Biochemist: The target is coenzyme PQQ synthesis protein D (PqqD) from Eubacteriales: MMKIRSGYMLRKVIDTYVIMGIGSDNYVPNRIMSLNETGAYLWRLLEKGSDKQALIDNLISEYEVDLTTAEKDVDVFLDQLRDKDLIEE

The starting minibinder is: SKKKFSDIVKEQYEYLASKKDAAALESFAKFMRKLKKNVKEKLKEKEAAGEVDEEEVKEAEEFFKAMDGLEAYMKAAAQQ

Predicted starting complex, target first:
Amino acid sequence: MMKIRSGYMLRKVIDTYVIMGIGSDNYVPNRIMSLNETGAYLWRLLEKGSDKQALIDNLISEYEVDLTTAEKDVDVFLDQLRDKDLIEE
Amino acid sequence: SKKKFSDIVKEQYEYLASKKDAAALESFAKFMRKLKKNVKEKLKEKEAAGEVDEEEVKEAEEFFKAMDGLEAYMKAAAQQ
């Protein structure tokens, strides 16, 4: 359902994760951003394709957070990526 | 094949510079300075906790070298 737009990669430096475009077609101003470890985990799920419920379920399972927290974190994460047009739906 | 971080950031800077978009260049530079600061702080915290290994040190050194090179490149370009 949702998948990361082609041409963007995740790179880790220490405990920081950076998303960057590859190739000039993807050097869109303001599409460079960083993610924390949780955001990087969700990003890697979206690289394979996912729906919102699957993101929530995996987050709960991996980090043992409650449903309310997981829903909020996924919503914030998706809003950030949608604002930058990084998701294909 | 996988591009190095240094190559990617240099290419993006050169692309934005070719568009003569000063706001985009400043936004990019600001992001890179903040990223460098955050990585430096994270590394210091891990070193103080004894939690950094040799591979992380090497990755951090390559990252900082890339950032220093980018800063030098941007400074030289601004003085033309």
């Amino acid at each position: 359902m949702m998948k990361i737009r082609s041409g963007y990669m995740l790179r880790k430096v220490i405990d920081t994760y950076v998303i960057m475009g590859i190739g000039s077609d993807n050097y869109v101003p303001n599409r460079i951003m960083s993610l924390n470890e949780t955001g990087a985990y969700l990003w890697r799920l979206l690289e394979k394709g996912s729906d919102k419920q699957a993101l929530i379920d995996n987050l709960i399972s991996e980090y043992e957070v409650d449903l309310t927290t997981a829903e909020k974190d996924v919503d914030v994460f998706l809003d950030q990526l949608r604002d930058k047009d990084l998701i294909e739906e | 094949s996988k591009k190095k971080f240094s190559d990617i950031v240099k290419e993006q800077y050169e692309y934005l510079a070719s568009k003569k978009d000063a706001a985009a260049l400043e936004s990019f530079a600001k992001f890179m300075r903040k990223l460098k600061k955050n990585v430096k702080e994270k590394l210091k915290e891990k070193e103080a906790a004894g939690e950094v290994d040799e591979e992380e040190v090497k990755e951090a050194e390559e990252f900082f070298k890339a950032m220093d090179g980018l800063e030098a490149y941007m400074k030289a370009a601004a003085q033309q």

Structural biologist: All the structures and binding outcomes here are computed, not measured.

Biochemist: What is the expected affinity change for the binder's Phe5Ser/Gln12Asn variant?

Structural biologist: None to speak of. In the binder's first helix, position 5 trades target Met20 for Arg11. Asn12 keeps target Tyr27 and adds a hydrogen bond to the Gly21 backbone, perhaps offsetting the lost hydrophobic contact. The starting design remains the current lead.

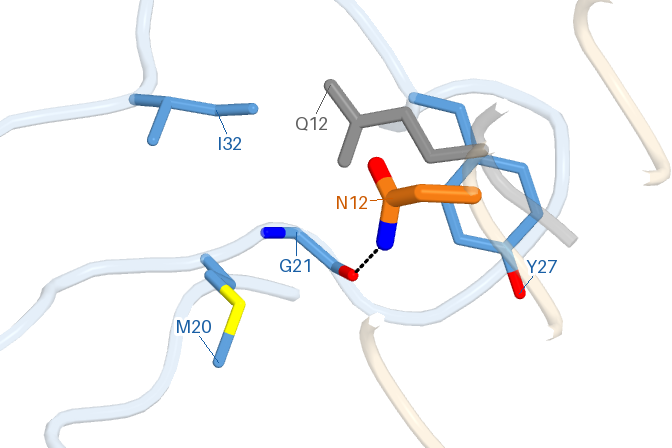
Binder Gln12Asn is shown with target Met20, Gly21 and Tyr27, the old side chain gray, the new orange and the target's residues blue. Dashes in these pictures mark polar contacts in a single prediction; the discussion ignores those that don't recur across predictions.

Biochemist: Is Lys42Arg/Phe63Tyr going to bind the target worse?

Structural biologist: No, about equally in the prediction, so neither is kept. Arg42, in the second helix, forms a salt bridge with target Asp15, which lysine only grazes. In the third helix, Tyr63 largely loses phenylalanine's contact with target Val13. The effects may cancel.

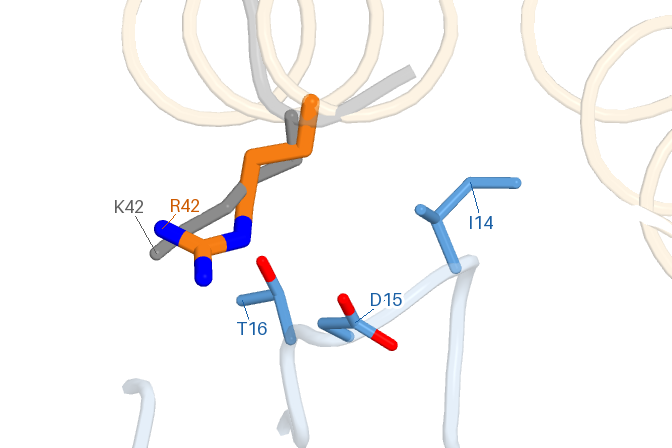
Lys42Arg is shown with target Ile14, Asp15 and Thr16.

Biochemist: Would you expect Lys2Arg/Glu26Lys to help engagement?

Structural biologist: No, predicted engagement seems unaffected, and the current lead stays. Arg2, in the binder's opening loop, leans on target Arg11 but still puts two positive charges together. Position 26, in the second helix, has no lasting target contact either way.

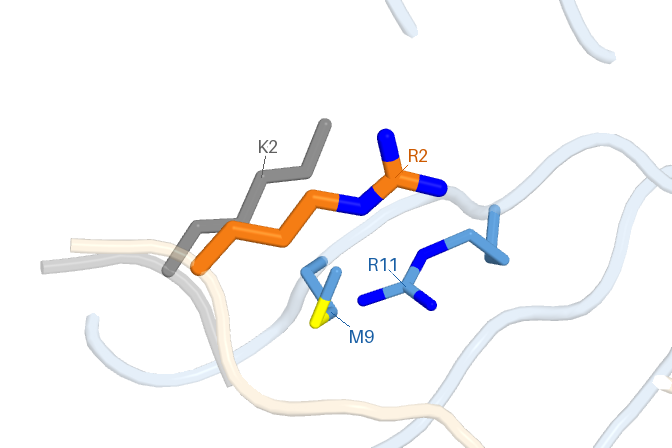
Lys2Arg is shown with target Met9 and Arg11.

Biochemist: After Phe5Pro/Val39His, does it bind more or less avidly?

Structural biologist: Apparently neither; modelled binding looks unchanged, so both are dropped. Val39, in the second helix, touches target Val13, Ile14 and Thr16, whereas histidine keeps only Ile14. The binder shifts, and position 5 moves from target Met20 to Ile14.

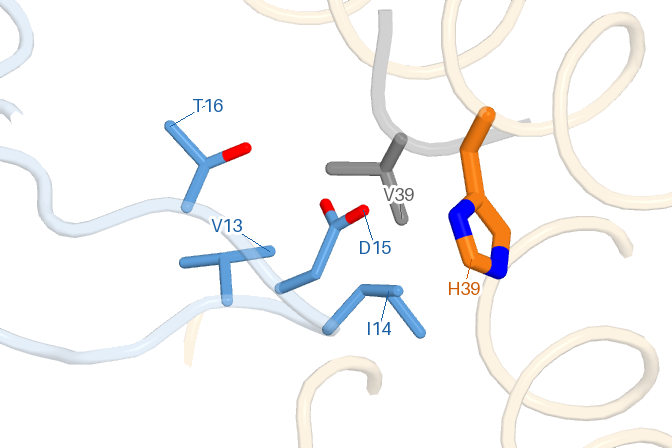
Val39His is shown with target Val13, Ile14 and Thr16.

Biochemist: Does Phe31Met/Lys42Met bring stronger binding than the current lead's?

Structural biologist: No, predicted binding weakens. Phe31, in the second helix, spans target Val18, Ile32 and Met33, while methionine reaches only Ile32. Met42 makes fuller contact with target Ile14 and Asp15, so losing the broad ring is the likelier cause, though it is not isolated.

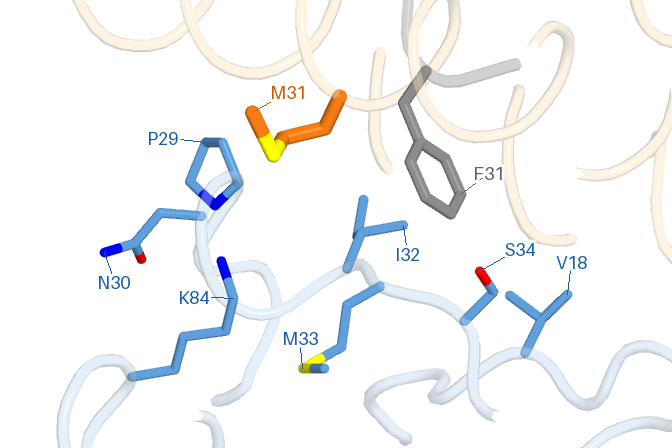
Phe31Met is shown with target Val18, Ile32 and Met33.

Biochemist: In the model, does Phe5Arg/Lys46Tyr tighten or loosen the complex?

Structural biologist: It loosens it greatly. No reliable binding arrangement emerges, so the new contacts are unknown. Arginine puts charge where Phe5 meets hydrophobic target Met20, and tyrosine cannot keep the salt bridge from second-helix Lys46 to target Asp15. Either could be responsible.

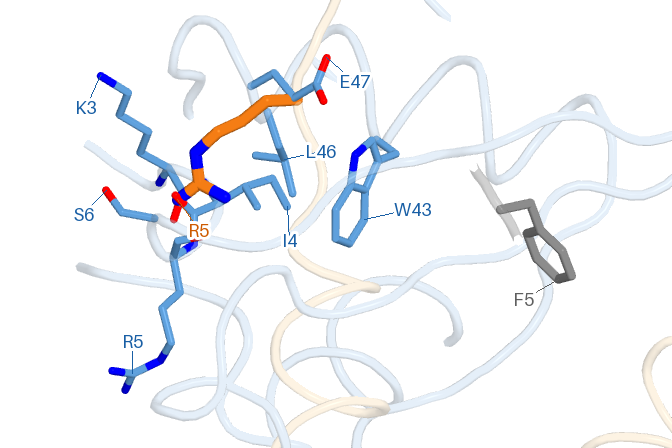
Phe5Arg, laid onto the earlier design's pose, is shown with target Arg5, Trp43 and Glu47.

Biochemist: What affinity change is expected for Glu11Lys/Glu56Phe?

Structural biologist: A decrease. Lys11, in the first helix, still touches target Tyr27 but lacks glutamate's hydrogen bond. Phe56, in the third, removes a negative charge near target Asp15 and meets Ile14, which binder Ala60 leaves. The losses may outweigh that relief.

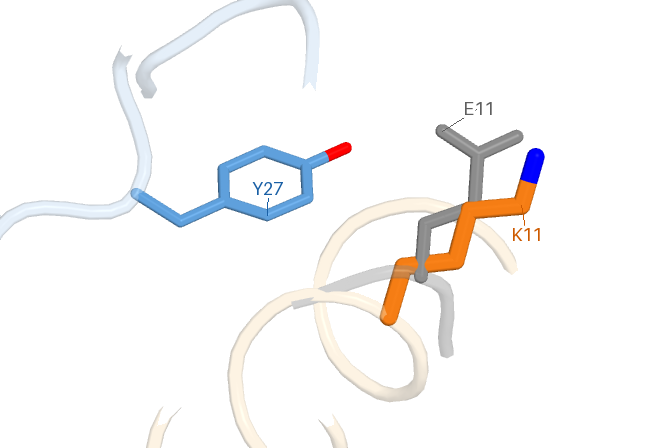
Glu11Lys is shown with target Tyr27.

Biochemist: Will Lys3Val/Phe31Met bind worse?

Structural biologist: Yes, worse, by prediction. Val3 preserves the loop's backbone hydrogen bond to target Arg11. Met31 loses target Val18 and Met33 and only brushes Pro29 and Ile32. Both trials containing Phe31Met fall behind, suggesting that this patch prefers the aromatic ring.

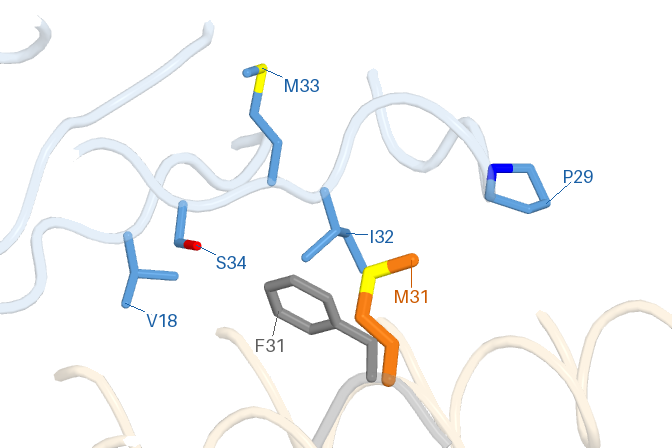
Phe31Met is shown with target Val18, Pro29, Ile32 and Met33.

Biochemist: Would you expect Ile8Leu/Gln12Tyr to help the binder engage?

Structural biologist: Yes, it is predicted to help, and this becomes the current lead. Gln12 simply rests against target Tyr27. Tyr12 also reaches target Ile32 and hydrogen-bonds to the backbone of Val28, Asn30 and Arg31. A ring tipped with a hydroxyl plausibly suits this loop's mix of hydrophobic side chains and exposed backbone. Nearby, Leu8 keeps target Met20 and adds Met9, so either mutation may contribute.

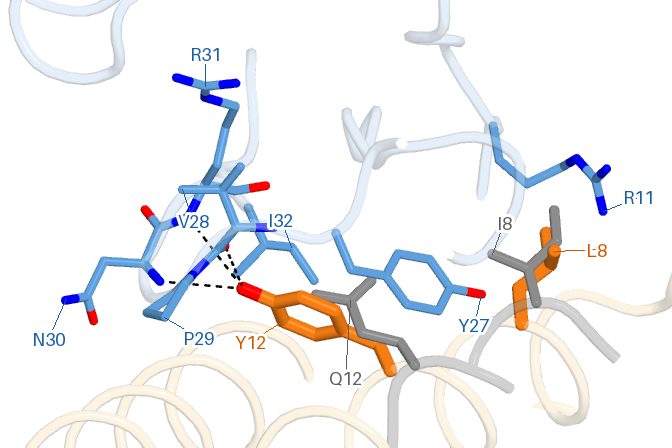
Ile8Leu/Gln12Tyr is shown with target Arg11 and Tyr27 through Ile32.

Biochemist: After Lys2Tyr/Lys4Glu, is binding more or less avid?

Structural biologist: Less avid, the model suggests. Both loop lysines only skim target Arg11. Tyr2 settles against target Arg11 and Val13, while Glu4 finds no stable partner. The backbone hydrogen bond to that arginine passes from binder Lys3 to Ser1, so the loop may sit less favorably.

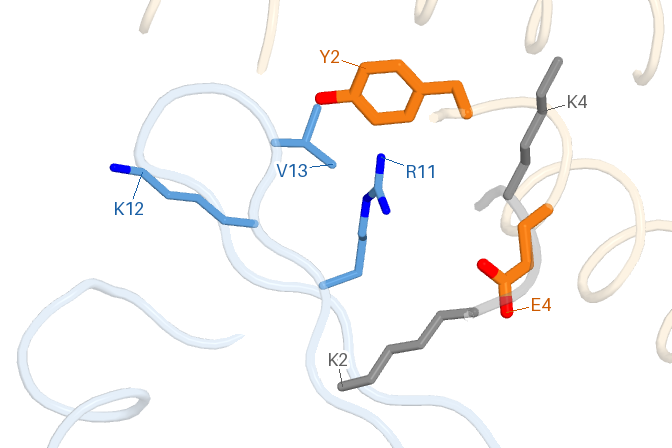
Lys2Tyr/Lys4Glu is shown with target Arg11, Lys12 and Val13, the old binder laid onto the new pose.

Biochemist: Does Tyr15Leu/Ala60Ile strengthen binding over the current lead?

Structural biologist: No, computed binding weakens. Tyr15, in the first helix, lies along target Tyr27, Val28 and Pro29 and hydrogen-bonds to the Tyr27 backbone. Leucine meets only target Ser24, and binder Tyr12 loses hydrogen bonds too. Ile60, in the third helix, retains alanine's contact with target Ile14, making position 15 the likelier cause.

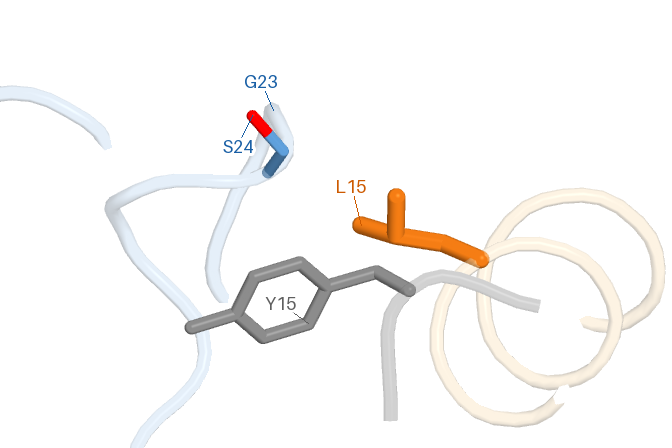
Tyr15Leu is shown with target Gly23 and Ser24, the old binder laid onto the new pose.

Biochemist: Does Val39Ala/Phe63Ser tighten or loosen the modelled complex?

Structural biologist: Neither appreciably, so the current lead stands. Ala39 nearly loses target Val13 and Ile14, while Ser63 still touches Val13. Bulk at these positions seems dispensable. Binder Tyr12 also trades its bonds to target Val28 and Asn30 for one to Gly21.

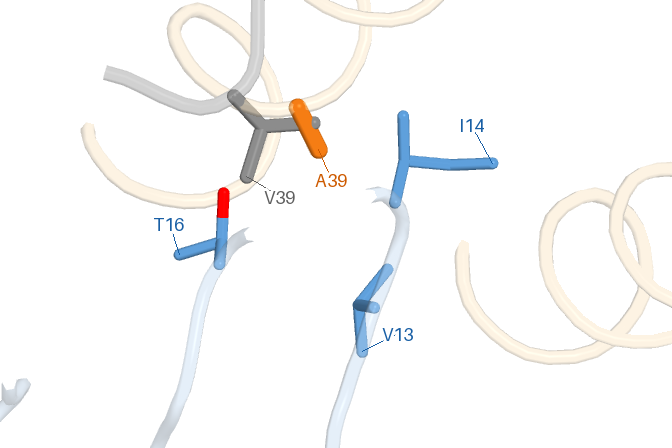
Val39Ala is shown with target Val13, Ile14 and Thr16.

Biochemist: What is the expected affinity change with Phe28Val/Asn38Leu?

Structural biologist: Hardly any, and neither is kept. These second-helix positions go from glancing to closer contact, Val28 with target Pro29 and Ile32, Leu38 with target Thr16. However, binder Glu11 lets go of target Tyr27, possibly balancing the gains.

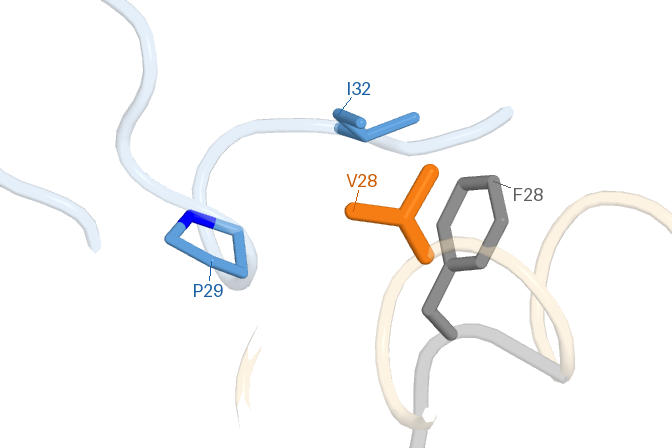
Phe28Val is shown with target Pro29 and Ile32.

Biochemist: Is Glu11Trp/Tyr12Thr going to bind worse?

Structural biologist: No, about equally in the model, leaving the current lead in place. Both positions keep touching target Tyr27 but lose their hydrogen bonds, and Thr12 misses target Ile32. The large Trp11 adds target Gly21 and Gly23, which may compensate, since glycines leave backbone accessible to a flat ring.

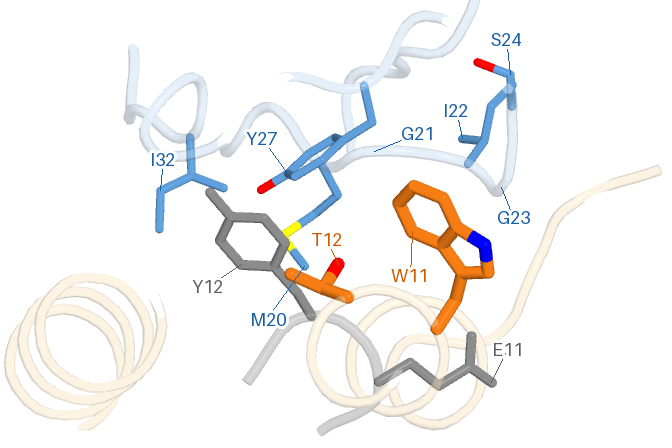
Glu11Trp/Tyr12Thr is shown with target Gly21, Gly23, Tyr27 and Ile32.

Biochemist: Should Tyr12Arg/Lys42Pro help engagement?

Structural biologist: No, it is expected to hinder it. Arg12 exchanges tyrosine's whole loop network for contact with target Met20. Pro42 scarcely reaches target Asp15, which lysine now touches, and proline may distort the second helix. The effects cannot be separated.

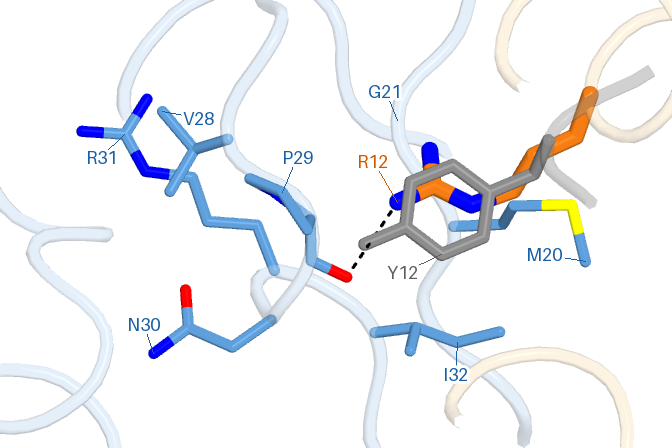
Tyr12Arg is shown with target Met20 and Val28 through Ile32.

Biochemist: After Leu8Pro/Tyr12Leu, does it bind more or less avidly?

Structural biologist: Far less avidly, by prediction. Leu12 retains target Tyr27 but loses Ile32 and has no hydroxyl for hydrogen bonding. Pro8 keeps target Met20, loses Met9 and may disrupt the first helix, which would fit binder Tyr15 also losing much of its hold.

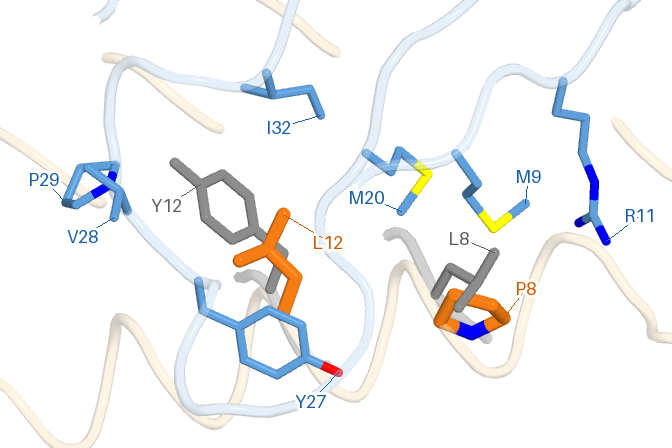
Leu8Pro/Tyr12Leu is shown with target Met9, Met20, Tyr27 and Ile32.

Biochemist: Does Met32Leu/Lys42Arg give stronger binding than the current lead's?

Structural biologist: Yes, stronger binding is predicted, and both mutations are carried forward. Lys42 merely touches target Asp15, whereas arginine adds a salt bridge, its guanidinium group being well suited to a carboxylate. Position 32, in the same helix, has no persistent target contact before or after, but could act indirectly. Arg42 makes that bridge alongside Phe63Tyr without a net gain, so context seems to matter.

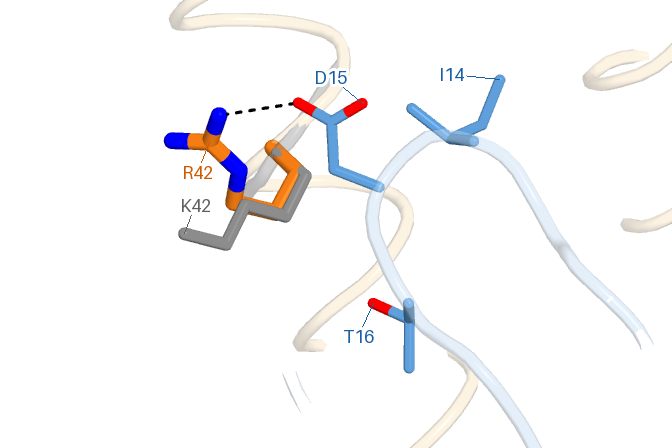
Lys42Arg is shown with target Ile14, Asp15 and Thr16.

Biochemist: In the model, does Ala24Gly/Arg42Lys tighten or loosen the complex?

Structural biologist: It loosens it greatly. Returning to lysine removes the bridge to target Asp15. Gly24 loses alanine's faint contact with target Pro29 and Asn30 and may make the second helix less stable. Binder Tyr15 also loses its bond to target Tyr27, so the bridge may be only part of the explanation.

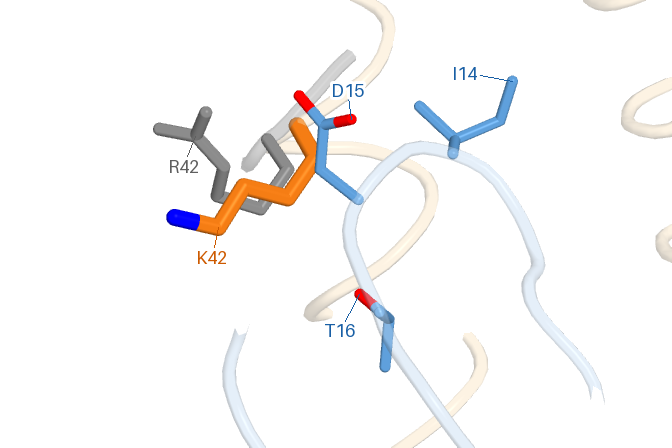
Arg42Lys is shown with target Ile14, Asp15 and Thr16.

Biochemist: Which design is best overall?

Structural biologist: The one carrying Ile8Leu/Gln12Tyr/Met32Leu/Lys42Arg, predicted to bind far better than the start: SKKKFSDLVKEYYEYLASKKDAAALESFAKFLRKLKKNVKERLKEKEAAGEVDEEEVKEAEEFFKAMDGLEAYMKAAAQQ

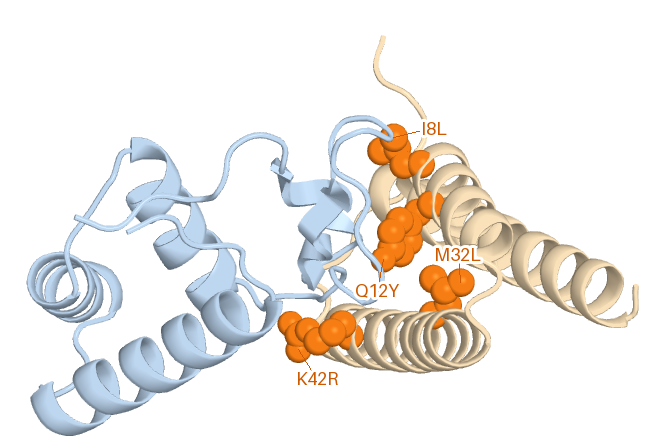
The final complex shows the target in pale blue, the binder in pale orange and side chains that differ from the start as orange spheres.

Biochemist: What does this target want from a binder?

Structural biologist: The predictions favor tyrosines at binder positions 12 and 15, offering rings and hydrogen bonds to the target loop from Tyr27 to Ile32. Glu11 supports them, although Trp11 with Thr12 does about as well. They also favor Phe31 across target Val18, Ile32 and Met33, and positive charges, Arg42 and Lys46, beside target Asp15. Leu8 and Leu32 accompany the gains without being isolated, while binder positions 39 and 63 tolerate smaller residues.

Because the mutations come in pairs, what to avoid is inferred: proline or glycine at binder positions 8, 24 and 42, losing the ring at 15 or 31, and arginine at 5 combined with loss of the charge at 46.